User: What surface of the Streptomyces anti-sigma factor antagonist does this 80-residue minibinder cover?

Target: MRQEELSGYARENLDQPRVYGLDRTIVIELHGEIDLVAYQRMAPLFDAVAAGPEPVVVVDLSKVGFFDCSGISLLMRAHRRVSDRGGVLRVVCTHPLTLRMLRLTELTGVLSPAPTVAAARASLGDVTQRDA

Starting binder: MTVEEFIEKEKERLRAKGLYDQLEAFEEGIEIFRNGGDKKAYVELKEKAPDEAVKDVLALQAAMNGSPEDALILKRIFNR

This is the structural model for those sequences.
């Protein structure tokens, strides 16, 4: 399965988000560099994921290699759209610089970054239970 | 406000407050942007700079990008 040709192909695919379901949660796993080009490319995907009723979304940044203001804008866009539909969005992030940028833009409380997908999903249960 | 107007106003604010380390970091950020936005240089700058300088660099990038979300980032940064 992992032939040399697939390795080259896989490297190109590492710049594409991986989207998968865990029960009611849709996980969007980002890779590579989340800059302005990535924002423009990924915004339609995030909009589509947010379009369902009461969407439950985790954005996983654990494999991202670069993250700047465009990444923050992408998260804010997704959070607004998910919230407008009565859903919840959470973030997986452990990178100190990215966490610092979320803090400096006052988004830590809004996005509730967690160290793992499992932890992010646990925080969703707390919010939905409290809001219900 | 244009990006150039933002740059000049922030430089004057930093000078007036004597915040010369923050001004130096802000000027470094401007130079990186104008020379093609070297991502490694941005990471190194943001890792070492004080919080207010990192906020200025984020605000500069938001002003340059100009999306509705970027305008909200600017508002959040300056509401402190």
């Amino acid at each position: 399965m992992r032939q040399e040709e697939l390795s080259g192909y896989a490297r190109e695919n590492l710049d594409q988000p991986r989207v998968y379901g865990l029960d009611r949660t849709i996980v969007i796993e980002l890779h590579g560099e989340i800059d302005l080009v990535a924002y423009q490319r990924m915004a339609p995907l995030f909009d589509a994921v947010a379009a369902g009723p009461e969407p439950v979304v985790v954005v996983d940044l654990s494999k991202v290699g670069f993250f700047d203001c465009s990444g923050i804008s992408l998260l804010m866009r997704a959070h607004r759209r998910v919230s407008d539909r009565g859903g919840v969005l959470r973030v997986v992030c452990t990178h100190p610089l990215t966490l610092r940028m979320l803090r400096l833009t006052e988004l830590t409380g809004v996005l509730s970054p967690a160290p793992t997908v499992a932890a992010a999903r646990a925080s969703l249960g707390d919010v939905t239970q409290r809001d219900a | 406000m244009t990006v150039e107007e933002f740059i000049e106003k922030e430089k004057e604010r930093l000078r007036a407050k004597g915040l010369y380390d923050q001004l130096e970091a802000f000027e470094e950020g401007i130079e990186i942007f104008r020379n093609g936005g070297d991502k490694k240089a941005y990471v190194e700058l943001k890792e070492k700079a004080p919080d207010e300088a990192v906020k200025d660099v984020l605000a500069l990038q938001a002003a340059m990008n100009g999306s509705p979300e970027d305008a909200l980032i600017l508002k959040r940064i300056f509401n402190r």

Expert: It covers a largely nonpolar patch, including target F66, C69, M101 and L104, flanked by the target's acidic E33 and D35 and basic R100 and R103. Binder helices 3, 4 and 5 supply most contacts. All structures and binding outcomes here are computed, not measured. Residues belong to the binder unless assigned to the target, and each round is compared with the reference, the best design so far.

User: Would dropping K46->M with I73->E mean missing a better binder?

Expert: No, predicted binding falls sharply. In helix 3, K46 meets target L97, R100 and M101; in helix 5, I73 rests against target C69, I72, S73 and M76. The variant has no reliable placement, so contacts cannot explain the decline.

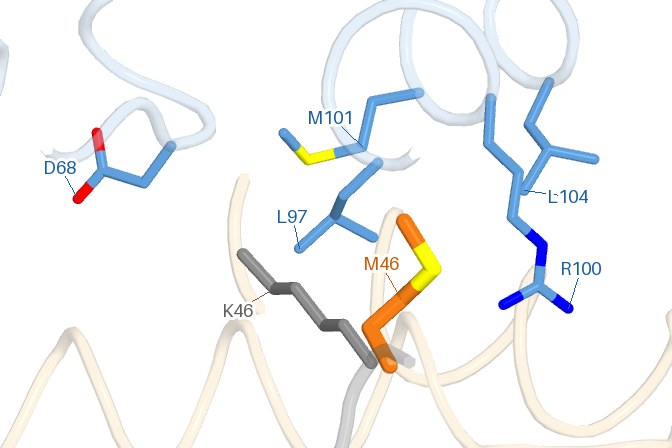
K46->M overlaid on the reference pose, with the old side chain gray, the new orange, and target D68, L97, R100, M101 and L104 blue. These views use one predicted model apiece and draw its polar contacts as dashes; the text counts only contacts that most of the models share.

User: How would binding shift with E47->F and D51->G?

Expert: It would likely weaken greatly. E47 in helix 3 only grazes the target, but D51 in helix 4 forms salt bridges with target R100 and R103. Glycine cannot make these, which may be why no convincing pose emerges.

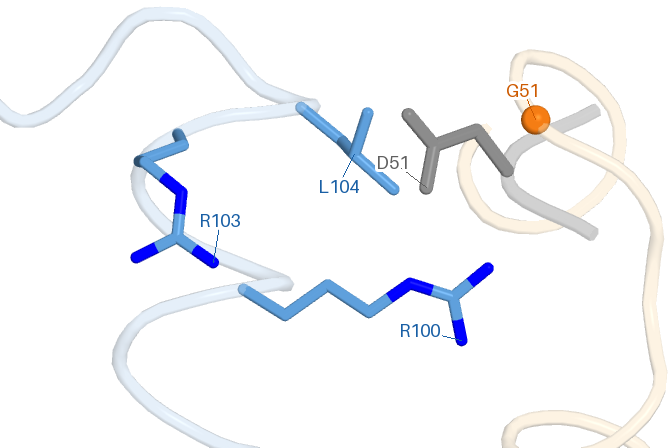
D51->G beside target R100, R103 and L104.

User: Rate Q61->F with N65->Q.

Expert: Very harmful, most likely. In helix 4, Q61 hydrogen-bonds to target D68 and the target's C69 backbone, and N65 to target S70. Phenylalanine cannot replace those bonds and glutamine may overreach, though the variant's placement is uncertain.

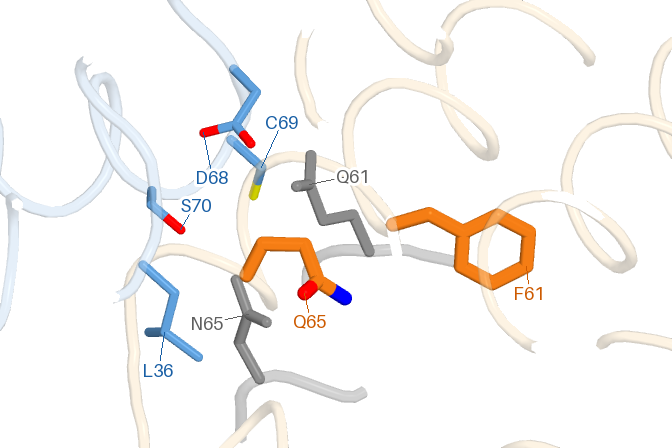
Q61->F and N65->Q overlaid near target L36, D68, C69 and S70.

User: Do E47->A and Q61->N hold the target more firmly than the reference does?

Expert: No, about as firmly, by prediction. Position 47 stays marginal. The shorter N61 loses target D68 but keeps the backbone bond to target C69, which A62 now touches. A smaller amide seems tolerable.

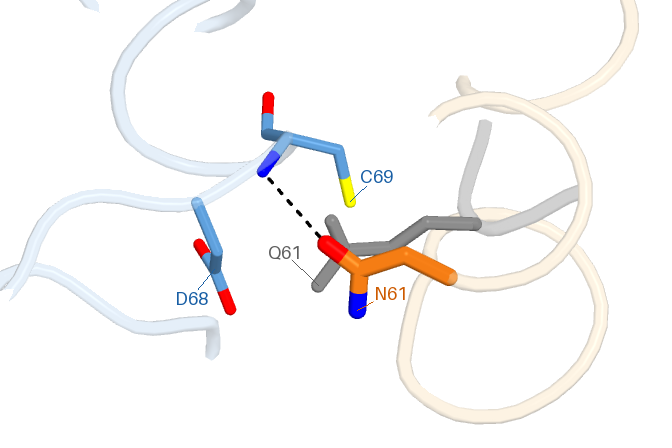
Q61->N beside target D68 and C69.

User: Would I miss an improvement by skipping Q61->N with N65->V?

Expert: No, expected binding is far weaker, with no dependable pose. Since N61 is tolerated alongside A47, suspicion falls on valine, which cannot reproduce N65's hydrogen bond to target S70.

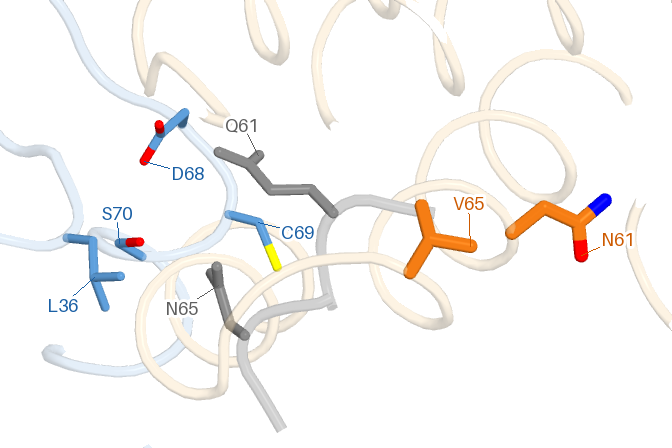
Q61->N and N65->V overlaid near target L36, D68, C69 and S70.

User: What happens to binding with L58->W and S67->W?

Expert: It probably weakens greatly. L58 in helix 4 sits against target C69 and M101, and tryptophan also reaches target I72 and T105. Loop residue 67, previously peripheral, now presses on target L36, Y39 and S73. But K46 loses target M101 and I73 loses target S73, suggesting the bulk disturbs neighboring packing.

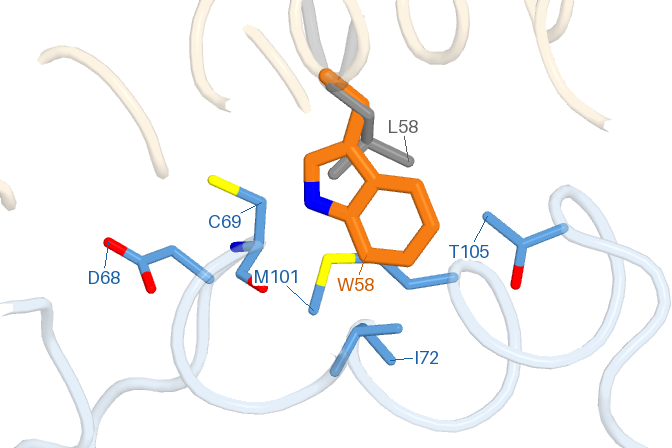
L58->W among target D68, C69, I72, M101 and T105.

User: How do you rate K39->I with E69->T?

Expert: Most likely very damaging. K39 in helix 3 gives up salt bridges to target E33 and D35, and E69 in helix 5 its hydrogen bond to target Y39. Neither replacement keeps a stable contact, and the binder shifts, also breaking N65's bond to target S70.

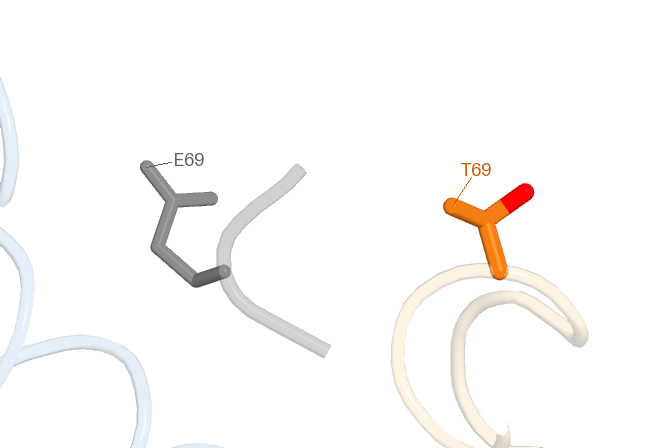
E69->T, with the old binder overlaid on the new pose and no target residue close enough to draw.

User: Is the target bound more firmly with D51->L and I73->Y?

Expert: No, less firmly, the predictions say. Leucine retains target L104 but forfeits the salt bridges. In a different pose, Y73 touches target M76 and R80 and hydrogen-bonds to target H79, perhaps compensating in part.

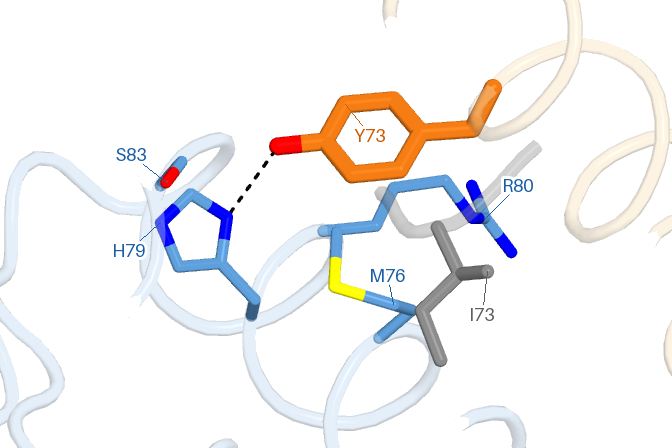
I73->Y near target M76, H79, R80 and S83, with the old binder overlaid on the new pose.

User: Would omitting D51->Q with I73->N cost me a better binder?

Expert: No, modelled binding drops steeply. Neutral Q51 touches target L104 without pairing with the arginines. N73 makes no lasting contact and E69 loses target Y39, S73 and R77, so both regions may contribute.

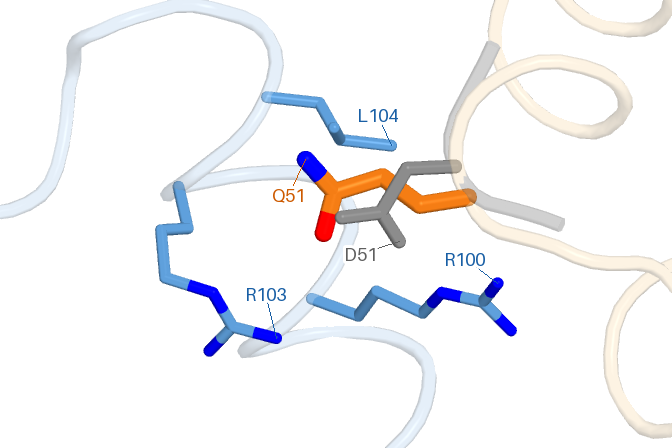
D51->Q beside target R100, R103 and L104.

User: How would binding respond to P50->S and I73->E?

Expert: It would probably strengthen greatly, and this becomes the reference. Loop residue P50 only brushes target R100, whereas S50 makes a backbone hydrogen bond to it. E73 and E69 disengage, while F78 gains target L104 and T105, and A62 gains target C69. Helix 5 may settle more favorably, but neither mutation is tested alone.

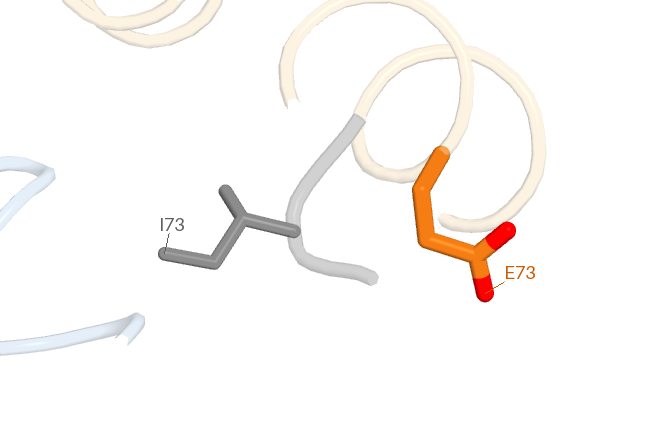
I73->E, with the old binder overlaid on the new pose and no target residue close enough to draw.

User: Rate L58->R with D70->L on this new reference.

Expert: Very harmful, most likely, with no credible pose. D70 in helix 5 merely skims target S73, so the likelier cause is arginine's charge entering the nonpolar site at target C69 and M101.

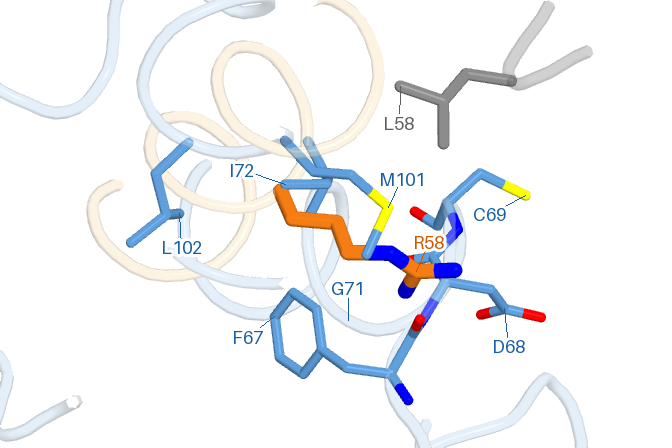
L58->R overlaid near target F67, C69, I72 and M101.

User: Do K39->D and A49->E tighten the hold?

Expert: No, the predicted hold is far looser and the placement unresolved. Aspartate would face target E33 and D35 with a like charge, plausibly repelling them. Mutating loop residue A49 might also disturb its backbone bond to target R100.

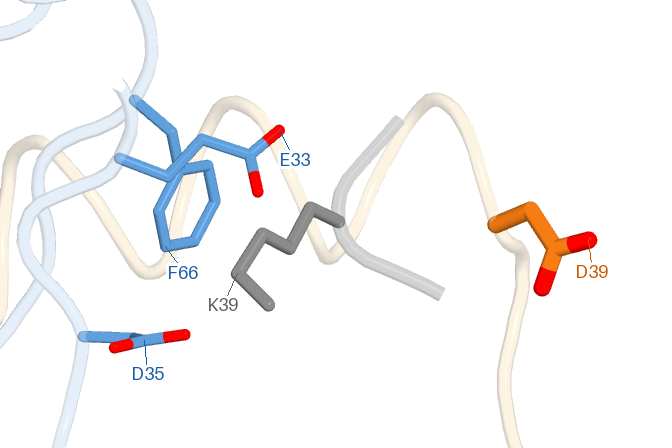
K39->D overlaid near target E33, D35 and F66.

User: If I leave out D51->Q with L74->T, am I overlooking a gain?

Expert: No, computed binding is much weaker, without a trustworthy pose. L74 in helix 5 only lightly touches target I72, M76 and T105, so losing D51's charge is again the stronger suspect.

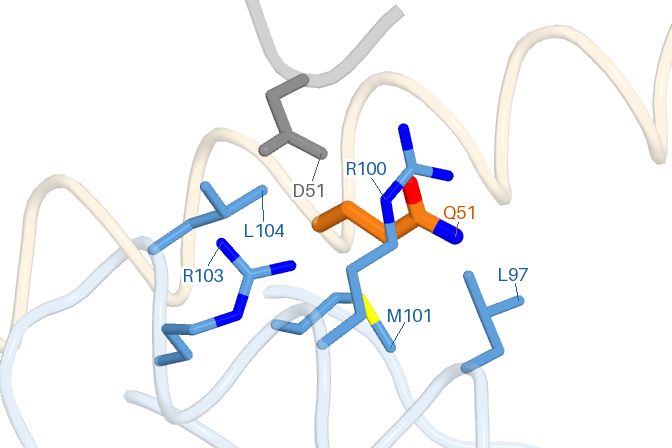
D51->Q overlaid near target R100, R103 and L104.

User: Which way would K39->T and F78->I move binding?

Expert: Probably far downward. Threonine keeps target F66 but loses lysine's salt bridges. In helix 5, I78 keeps target T105 but no longer reaches target L104. The missing positive charge may matter most.

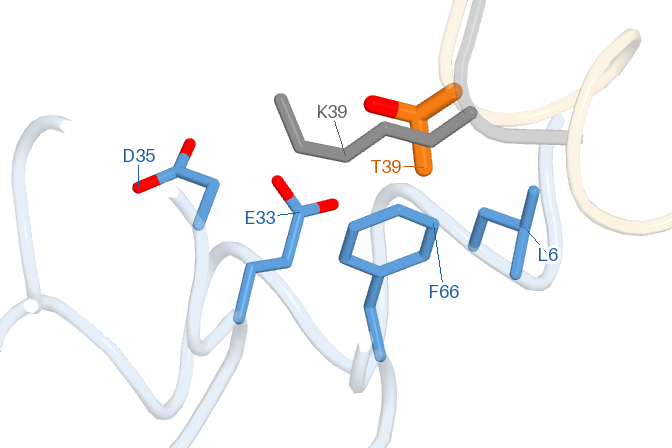
K39->T beside target L6, E33, D35 and F66.

User: What is your rating of K46->L with K55->S?

Expert: Neutral, most likely, so the reference stands. Leucine preserves the contact with target L97 and the backbone bond to target R100, while S55 in helix 4 largely releases target L104. Y42 gains target F66 and D68, Q61 bonds to target D68, and A62 loses target C69. These changes may cancel out.

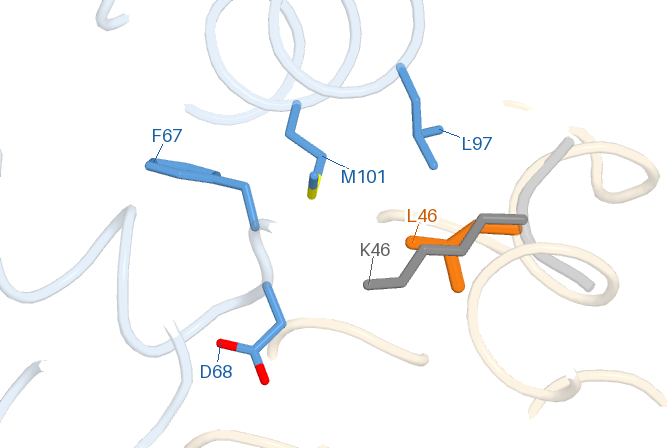
K46->L beside target F67, D68, L97 and M101.

User: I'm curious whether K46->M with F78->M binds more firmly.

Expert: Yes, more firmly in the predictions, making it the reference. M46 keeps lysine's contacts with target L97 and R100, and M78 keeps target T105 but not L104. Y42 again gains target F66 and D68, and Q61 its bond to target D68, although A62 loses target C69 and I77 loses target T105. Flexible methionine may ease packing, but the credit belongs to the pair.

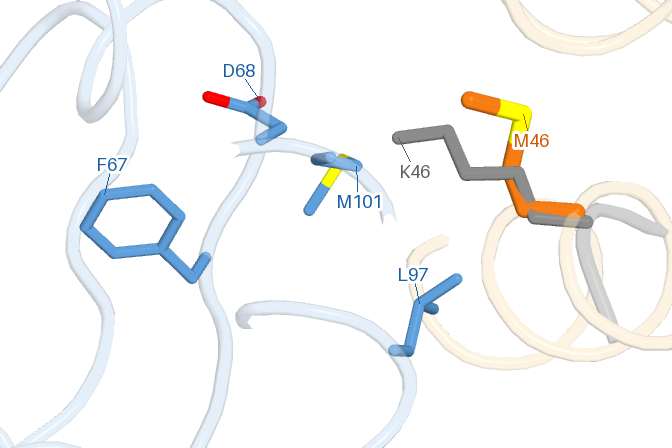
K46->M beside target F67, D68, L97 and M101.

User: Would passing over L58->P with Q61->S sacrifice a better binder?

Expert: No, predicted binding declines severely, with no clear pose. Proline probably distorts helix 4 where leucine meets target C69 and M101, and serine may be too short for glutamine's hydrogen bonds.

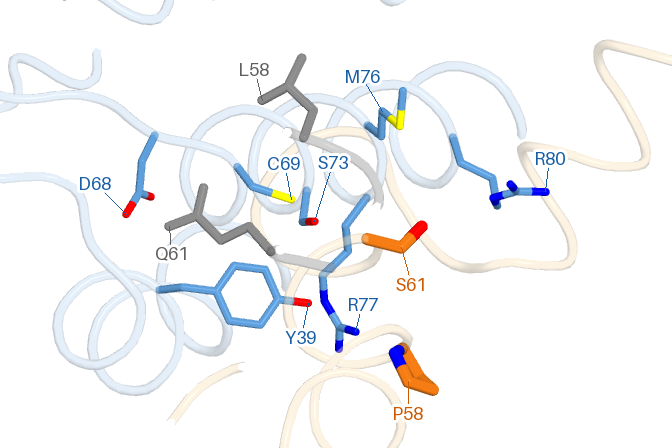
L58->P and Q61->S overlaid near target D68, C69, S73 and M76.

User: How would binding change with L58->T and Q61->W?

Expert: It would likely weaken. T58 still touches target C69 and M101, and W61 lies against target C69 and S70. However, Q61's hydrogen bonds disappear, as does N65's to target S70, and packing apparently cannot replace them.

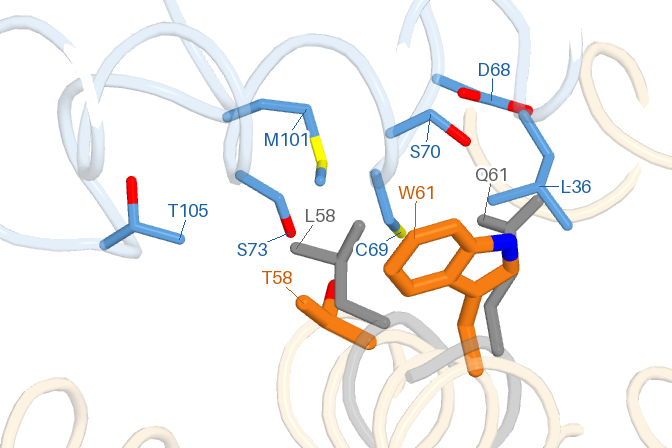
L58->T and Q61->W among target D68, C69, S70 and M101.

User: Rate D51->N with N65->F.

Expert: Very harmful, most likely, and no reliable pose appears. Asparagine lacks the charge that pairs D51 with target R100 and R103, while phenylalanine cannot make N65's bond to target S70. Either loss could be responsible.

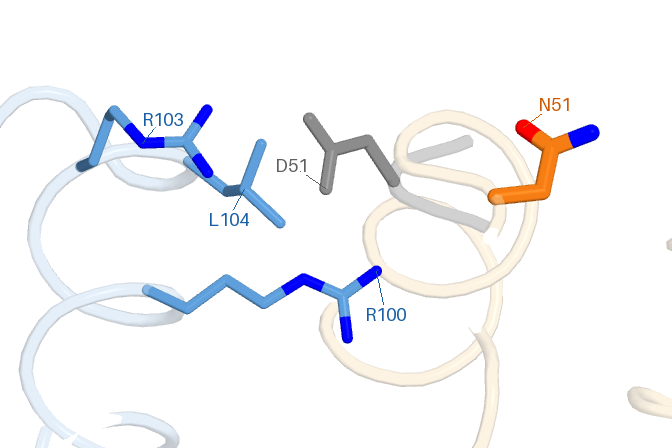
D51->N overlaid near target R100, R103 and L104.

User: Which design is best overall, and what does this target want?

Expert: The best carries K46->M, P50->S, I73->E and F78->M, and is predicted to bind far better than the start.

Its sequence: MTVEEFIEKEKERLRAKGLYDQLEAFEEGIEIFRNGGDKKAYVELMEKASDEAVKDVLALQAAMNGSPEDALELKRIMNR

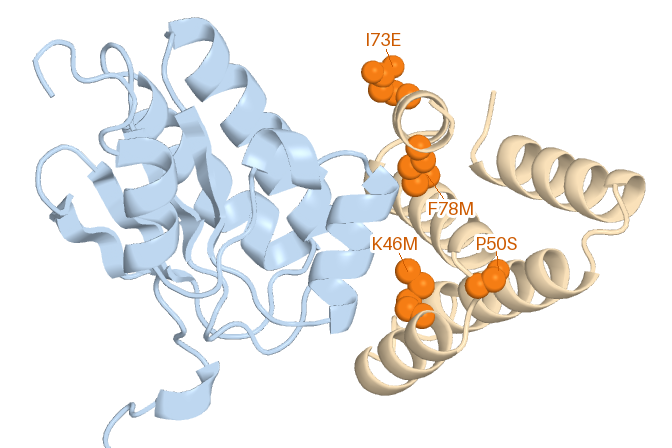
The final complex, with the target pale blue, the binder pale orange and side chains that differ from the start as orange spheres.

The predictions favor complementary charges at the edges: positive K39 against target E33 and D35, and negative D51 against target R100 and R103. Between them, they favor a medium-sized nonpolar residue at 58 on target C69 and M101, and amides at 61 and 65 to hydrogen-bond along target D68 to S70. Nonpolar packing completes the modelled interface, with Y42 and V43 on target F66, M46 on target L97, V54 on target L104, and L74, I77 and M78 around target M76 and T105.

They disfavor variants that remove either edge charge, give up those amides, or put bulk, charge or proline at 58, though paired mutations make each assignment an inference. Context matters too: K46->M with I73->E is predicted to be very harmful in the starting binder, yet both belong to the best design, alongside S50 and M78.